# Tuning an antibody against human SH3BGRL

Target, the adapter protein SH3BGRL: VIRVYIASSSGSTAIKKKQQDVLGFLEANKIGFEEKDIAANEENRKWMRENVPENSRPATGYPLPPQIFNESQYRGDYDAFFEARENNAVYAFLGLTAPPGSKEAEVQAKQQA

Starting antibody Fv: VH: EVQLVESGAEVKKPGSSVKVSCKASGGPFSNWAISWVRQAPGQGPEWMGSIWPLLGITNYAPKFQGRVTITADDFAGTVYMELSSLRSEDTAMYYCAKDSSGWYEFDYWGKGTTVTVSS VL: QSVLTQPPSVSAAPGQKVTISCSGSSSNIGDEFVSWYQQLPGTAPKLLIYDNNRRPSGIPDRFSGSKSGTSATLGITGLQTGDEANYYCGTWDRSLSAYEVFGGGTKLTVL

Computed backbone of the complex, before any changes:
Amino acid sequence: VIRVYIASSSGSTAIKKKQQDVLGFLEANKIGFEEKDIAANEENRKWMRENVPENSRPATGYPLPPQIFNESQYRGDYDAFFEARENNAVYAFLGLTAPPGSKEAEVQAKQQA
Amino acid sequence: EVQLVESGAEVKKPGSSVKVSCKASGGPFSNWAISWVRQAPGQGPEWMGSIWPLLGITNYAPKFQGRVTITADDFAGTVYMELSSLRSEDTAMYYCAKDSSGWYEFDYWGKGTTVTVSS
Amino acid sequence: QSVLTQPPSVSAAPGQKVTISCSGSSSNIGDEFVSWYQQLPGTAPKLLIYDNNRRPSGIPDRFSGSKSGTSATLGITGLQTGDEANYYCGTWDRSLSAYEVFGGGTKLTVL
């Protein structure tokens, strides 16, 4: 299952928009996911802190939501999601098989061939 | 370059409240978790709580739950701590401290401000 | 008293070394990152060690940290008179609710 770590009560308009962009995409594409709220739940905040790879953290701070996992496997932050979407590679980014007939499925088939 | 400056010393009576400010500068204020830590004379530091405006998080130590309120003004780059129902045991040096790592490792501290509670 | 227990004082001569212990539990030191702070007389605490054993920029390598089980240790070698201070450990604790705790402190006297 896709797990998206978010801060529901974030004071940042930019973070709120990024979170909604990720969650809205998952909803629109019928991709099953769980929200993990780091503002309301200290265990989620600790877990995210411990499981985002060091090379994916900002130089001066805590990794910012949204952070995207497939189960316990780190997939990326908003910038990685955005880049994947721009390249028709969101399902691959999530570690999922693209739907048959999609633009992404066509791209995946060519790469495997 | 990171600077945290607490408001001036206060003398208060038992039963009243105090509100201390911490002006933060020298970096992206909204990315910082600011904690309040107090230290009574001859004692170790005591964490009171923190605010993390970027994430919308406010946490309080169990001992202060119900008596402490921590708020932030992102425009002013300022964090406030209000402690109510003051008693003589609240006489201490009060520090604001910054954590940008998310690991509660306080890399910058203000110089502190004294709150004295006396009758 | 304190969730984290430190010896109240240690002393040594200039040039010697000392260790300062910090004893906790599985709900804090055993599972969380440990930091150490130096507080010189009349000043605010200063971060010496974070993430159990890492030094911030500007902290000399004669300060070291380690952790084993539910205990942490600060090591100071080549003692200088300017090292005379109180030293505190700090970590996150999850036994009641999740919150930061500090040790009661260790006064280092350099004789």

The target site combines a helical stretch of mixed charge (E42, E43, R45, K46, R49, E50) with loops offering backbone hydrogen bonds and nonpolar surface (A7, S9 to S12, T60 to P65). Numbering is sequential along each chain. Every structure here, and every gain, loss or tie, comes from computation rather than measurement.

## Heavy-chain L54→S + I57→E

Will heavy-chain L54→S + I57→E let the binder engage the target more strongly? No, less strongly, by prediction.

In the starting design, these CDR-H2 side chains bury nonpolar surface, L54 against target I15 and L64, and I57 against target A39 and R45. The variant has no reliable pose. Polar replacements probably sacrifice that packing, though neither mutation can be blamed alone.

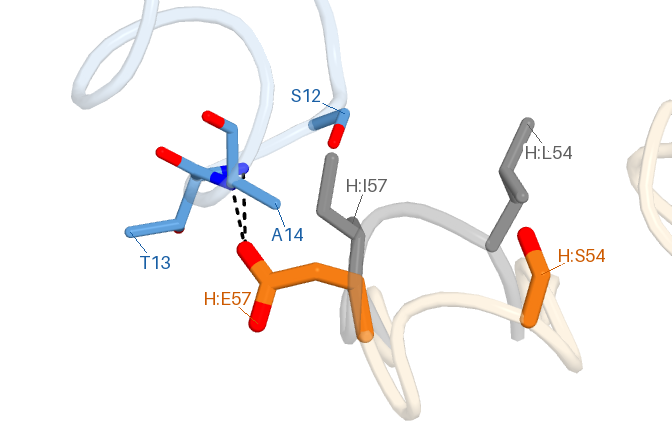
Heavy-chain L54→S + I57→E near target S12, T13 and A14, with the old binder overlaid on the new pose, old side chains gray, new ones orange and target residues blue. In every panel, a dashed line is a polar contact in that particular model; the discussion ignores those that don't recur across predictions.

## Heavy-chain L55→N + G56→Q

What is your best estimate: does heavy-chain L55→N + G56→Q strengthen, weaken or preserve binding? It weakens it, by this estimate.

Heavy-chain L55 rests against target A7, Y62 and P65, while the neighboring glycine's backbone hydrogen-bonds to target S9. The mutated binder cannot be placed with confidence. Lost hydrophobic contact, lost glycine flexibility or both may be responsible.

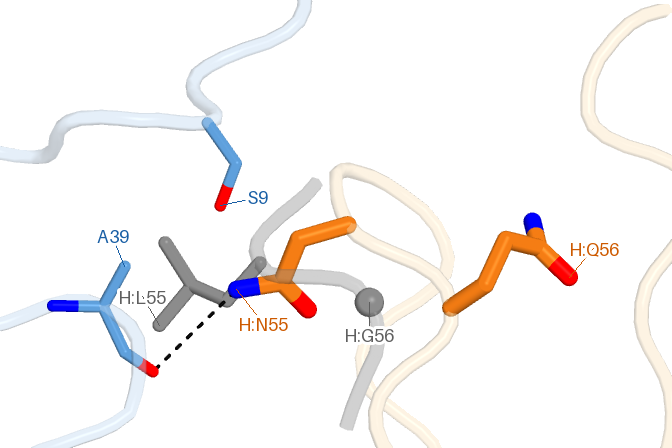
Heavy-chain L55→N + G56→Q near target S9 and A39, with the old binder overlaid on the new pose.

## Heavy-chain W32→F + light-chain F33→Y

What is heavy-chain W32→F + light-chain F33→Y likely to do to binding? It is predicted to enhance it, and this variant becomes the running best.

Heavy-chain position 32 makes no steady target contact before or after. Light-chain F33 makes none either, but tyrosine brushes target E50, a plausible partner for its hydroxyl. Heavy-chain N31 also gains packing against target Y62 and L64 and a hydrogen bond to the Y62 backbone. CDR-H1 may have settled differently, but the credit cannot be divided between the mutations.

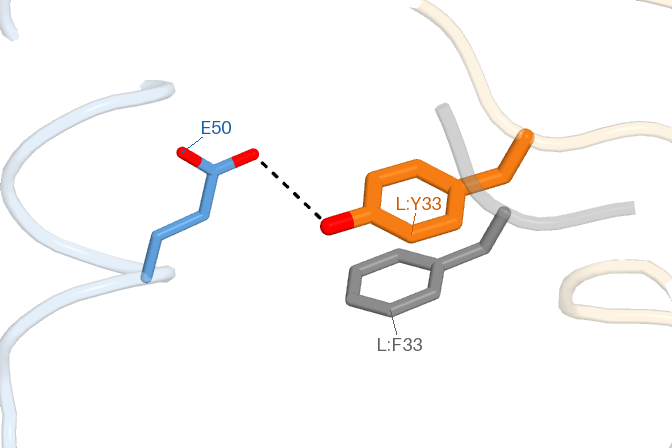
Light-chain F33→Y beside target E50.

## Light-chain D51→E

Does the light-chain D51→E variant outperform the running best at binding? No, it is predicted to underperform by a wide margin.

This CDR-L2 aspartate has no stable target contact in the running best, yet glutamate leaves the pose uncertain. The contacts do not explain the drop; perhaps the longer side chain fits poorly among the surrounding loops.

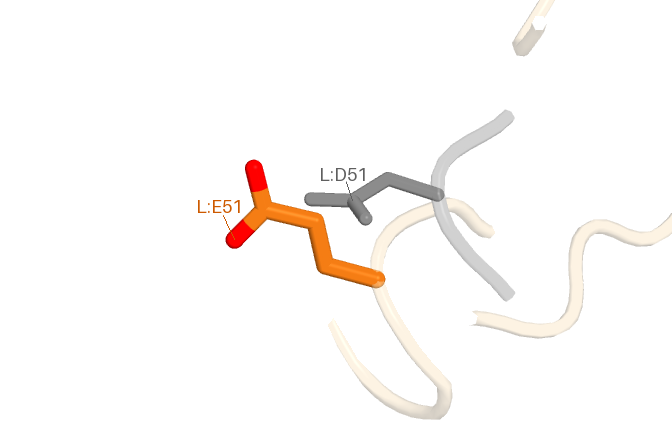
Light-chain D51→E, with no target residue near enough to draw.

## Light-chain E32→S

Could light-chain E32→S weaken the interaction with the target? Yes, it is expected to weaken it.

The CDR-L1 glutamate forms a salt bridge with target K46, which the short, neutral serine only grazes. Heavy-chain N31, W52 and L55 also lose packing against target Y62, although CDR-H2 gains contacts with target A7 and S12. The missing charge pair is a likely cause.

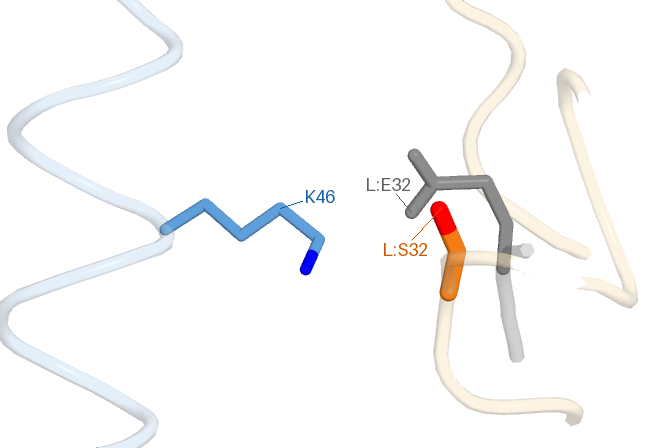
Light-chain E32→S beside target K46.

## Light-chain E32→Q

Will light-chain E32→Q let the binder engage the target more strongly? No, far less strongly, according to the prediction.

Glutamine is about the size of glutamate but cannot form its salt bridge with target K46, and no dependable pose emerges. Together with the serine result, this suggests that negative charge matters here.

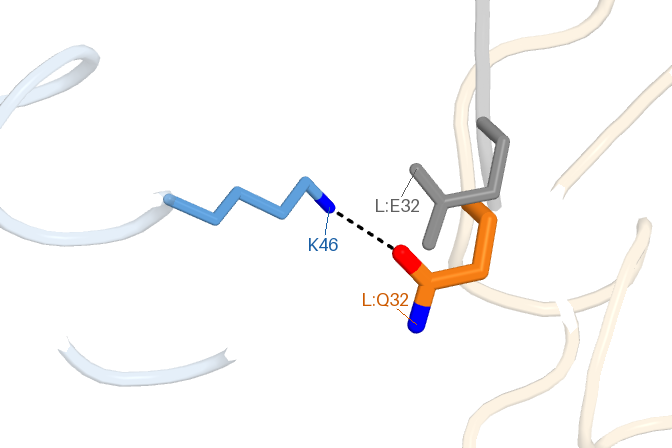
Light-chain E32→Q beside target K46.

## Heavy-chain S101→Y

Would you estimate that heavy-chain S101→Y strengthens, weakens or preserves binding? The computed answer is that it weakens it.

The CDR-H3 serine lightly touches target Y62, and tyrosine makes similarly slight contact with target R49. Some contacts form elsewhere, but heavy-chain L55 loses its packing against target Y62, as does light-chain A98 against target E42. The ring may shift the interface while adding little itself.

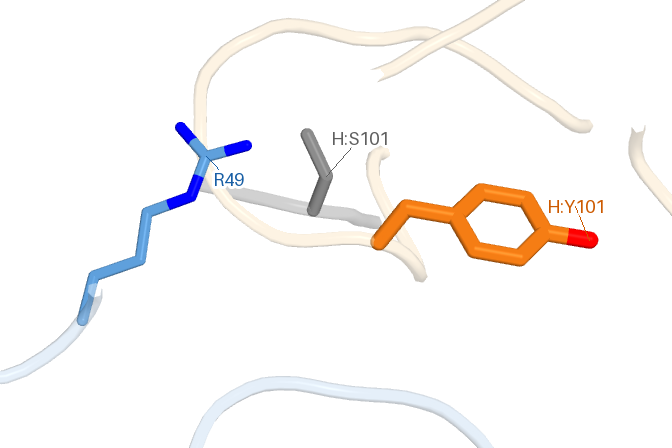
Heavy-chain S101→Y beside target R49.

## Light-chain E32→D

What is light-chain E32→D likely to do to binding? It is expected to enhance it, and the mutation is carried forward.

Aspartate keeps the negative charge that serine and glutamine lack. In this model, however, it only skims target K46, where glutamate forms a salt bridge. The series suggests a preference for an acid, but the contacts do not show why the shorter one does better.

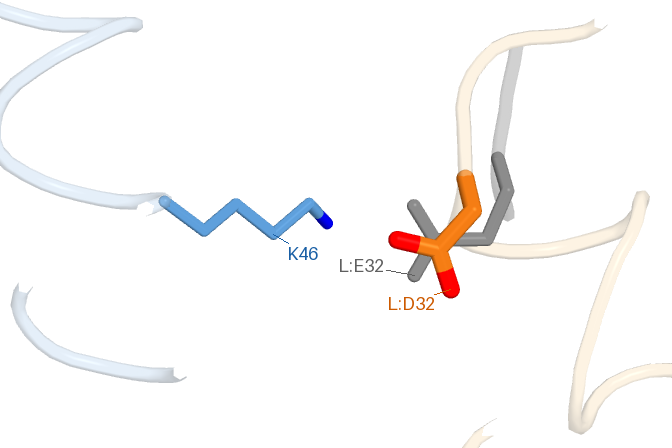
Light-chain E32→D beside target K46.

## Heavy-chain N59→S

Does the heavy-chain N59→S variant outperform the running best at binding? No, they are predicted to perform alike, so asparagine stays.

This CDR-H2 asparagine only just reaches target R45, and serine makes no lasting contact. Heavy-chain S100 gains a hydrogen bond to the target T60 backbone, and heavy-chain W103 meets target E42, without net benefit. The asparagine apparently contributes little.

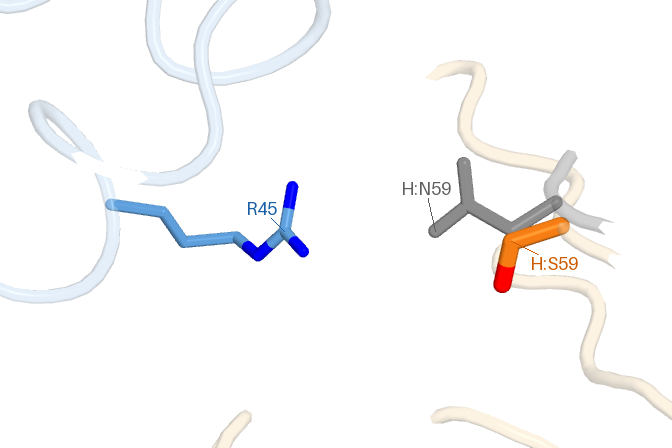
Heavy-chain N59→S near target R45.

## Light-chain R94→Y

Could light-chain R94→Y weaken the interaction with the target? Yes, and the predicted loss is large.

In the running best, this CDR-L3 arginine forms salt bridges with target E42 and E43, despite the like charge of target K46 nearby. Tyrosine keeps only a glancing contact with that lysine, and a hydrogen bond between light-chain Y33 and target E50 disappears. The bridges seem to outweigh any repulsion.

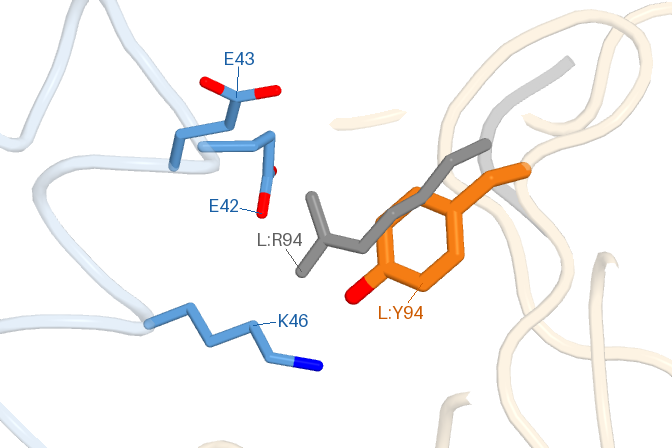
Light-chain R94→Y with target E42, E43 and K46.

## Heavy-chain N59→K

Will heavy-chain N59→K let the binder engage the target more strongly? Yes, far more strongly, by prediction, making this the new running best.

A marginal contact with target R45 gives way to a salt bridge with target E42. Lysine supplies reach and positive charge that asparagine and serine both lack, which probably explains the gain. Heavy-chain N31 adds hydrogen bonds to the backbone of target T60 and Y62, and heavy-chain W52 settles against target R45, although heavy-chain L54 loses its packing with target I15.

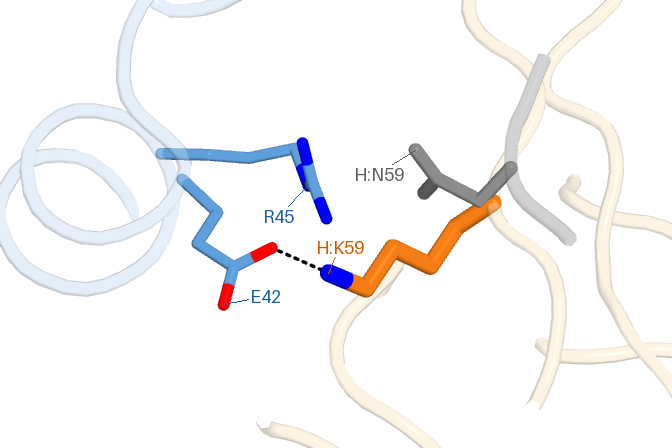
Heavy-chain N59→K with target E42 and R45.

## Heavy-chain N31→I

By your best estimate, does heavy-chain N31→I strengthen, weaken or preserve binding? It preserves it, as modelled, and the running best is unchanged.

Asparagine hydrogen-bonds to the backbone of target T60 and Y62 and lies against target G61, Y62 and L64. Isoleucine simply leans on target T60. CDR-H3 meanwhile trades contacts among target E42, R45 and R49, which may compensate. A well-connected residue is not necessarily irreplaceable.

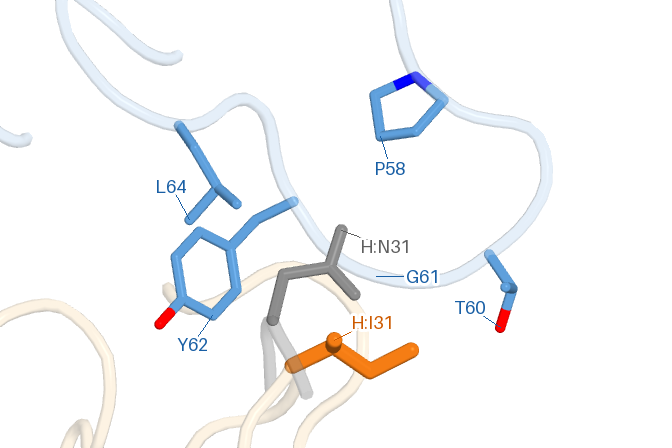
Heavy-chain N31→I with target P58, T60, G61, Y62 and L64.

## Heavy-chain S100→L

What is heavy-chain S100→L likely to do to binding? It is predicted to diminish it.

This residue's backbone hydrogen bond moves from target Y62 to G61. Heavy-chain N31 loses packing against both, and heavy-chain W103 against target E42. New contacts from heavy-chain K98 to target T60 and light-chain Y33 to target R49 apparently fall short of compensating. Leucine's bulk may nudge the loops out of alignment.

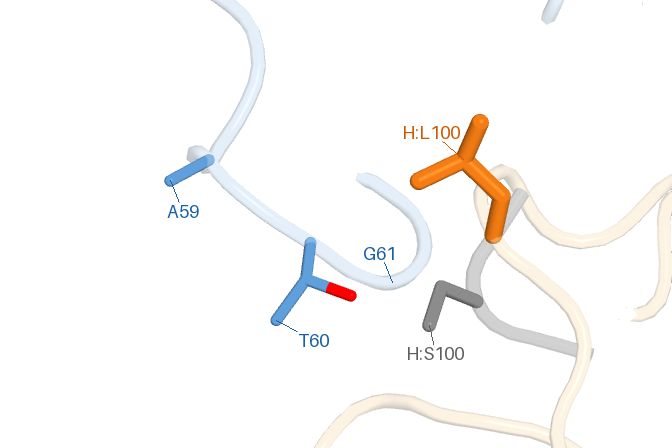
Heavy-chain S100→L with target A59, T60 and G61.

## Heavy-chain S101→K

Does the heavy-chain S101→K variant outperform the running best at binding? No, it probably underperforms, though this prediction is less certain.

In the current running best, the serine hydrogen-bonds to target R49. Lysine bonds to that arginine through its backbone but brings a like charge and extra bulk. As with tyrosine, size may be a drawback.

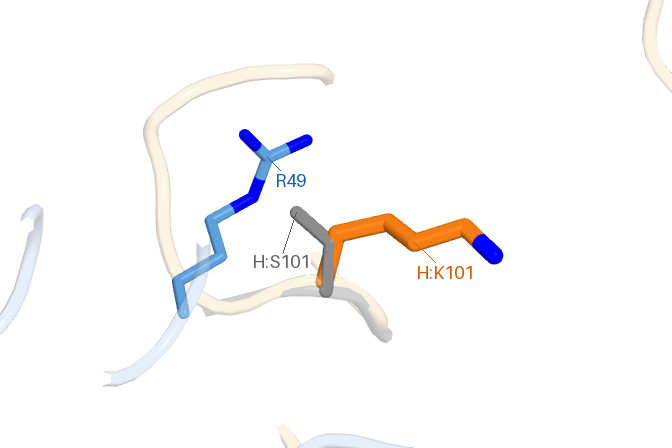
Heavy-chain S101→K beside target R49.

## Heavy-chain W32→F + N59→K with light-chain E32→D + F33→Y

The overall best, predicted to bind far better than the start: VH: EVQLVESGAEVKKPGSSVKVSCKASGGPFSNFAISWVRQAPGQGPEWMGSIWPLLGITKYAPKFQGRVTITADDFAGTVYMELSSLRSEDTAMYYCAKDSSGWYEFDYWGKGTTVTVSS VL: QSVLTQPPSVSAAPGQKVTISCSGSSSNIGDDYVSWYQQLPGTAPKLLIYDNNRRPSGIPDRFSGSKSGTSATLGITGLQTGDEANYYCGTWDRSLSAYEVFGGGTKLTVL

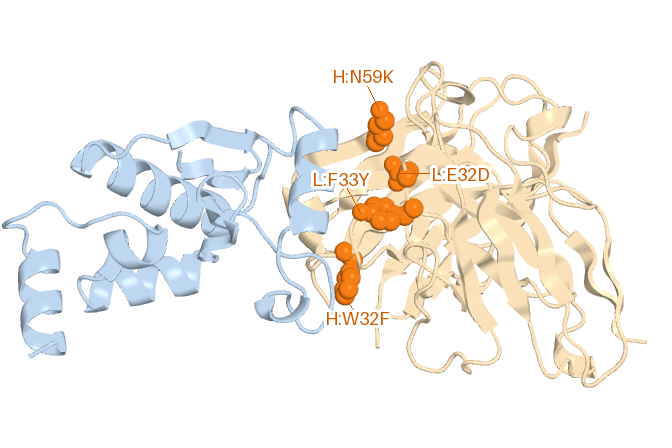
The whole final complex, with the target pale blue, the binder pale orange and side chains that differ from the start as orange spheres.

## What SH3BGRL wants from a binder

Along the target's helical stretch, the predictions favor complementary charges. Basic heavy-chain K59 and light-chain R94 pair with target E42 and E43. Light-chain position 32 does best with an acid, preferably aspartate, which forms a salt bridge with target K46 in the final model. That model also pairs light-chain D51 and heavy-chain E105 with target R49, and light-chain R54 with target E54. Aromatic heavy-chain W103 and light-chain Y33 lie against the helix, the tyrosine hydrogen-bonding to target E50.

At the target's loops, the predictions favor hydrophobic heavy-chain L54, L55 and I57 around G56, although these are tested only in pairs. Small serines suit heavy-chain positions 100 and 101, while heavy-chain position 31 accepts asparagine or isoleucine.

The same predictions argue against making the CDR-H2 tip polar, neutralizing light-chain position 32 or 94, lengthening light-chain D51, or adding bulk at heavy-chain position 100 or 101.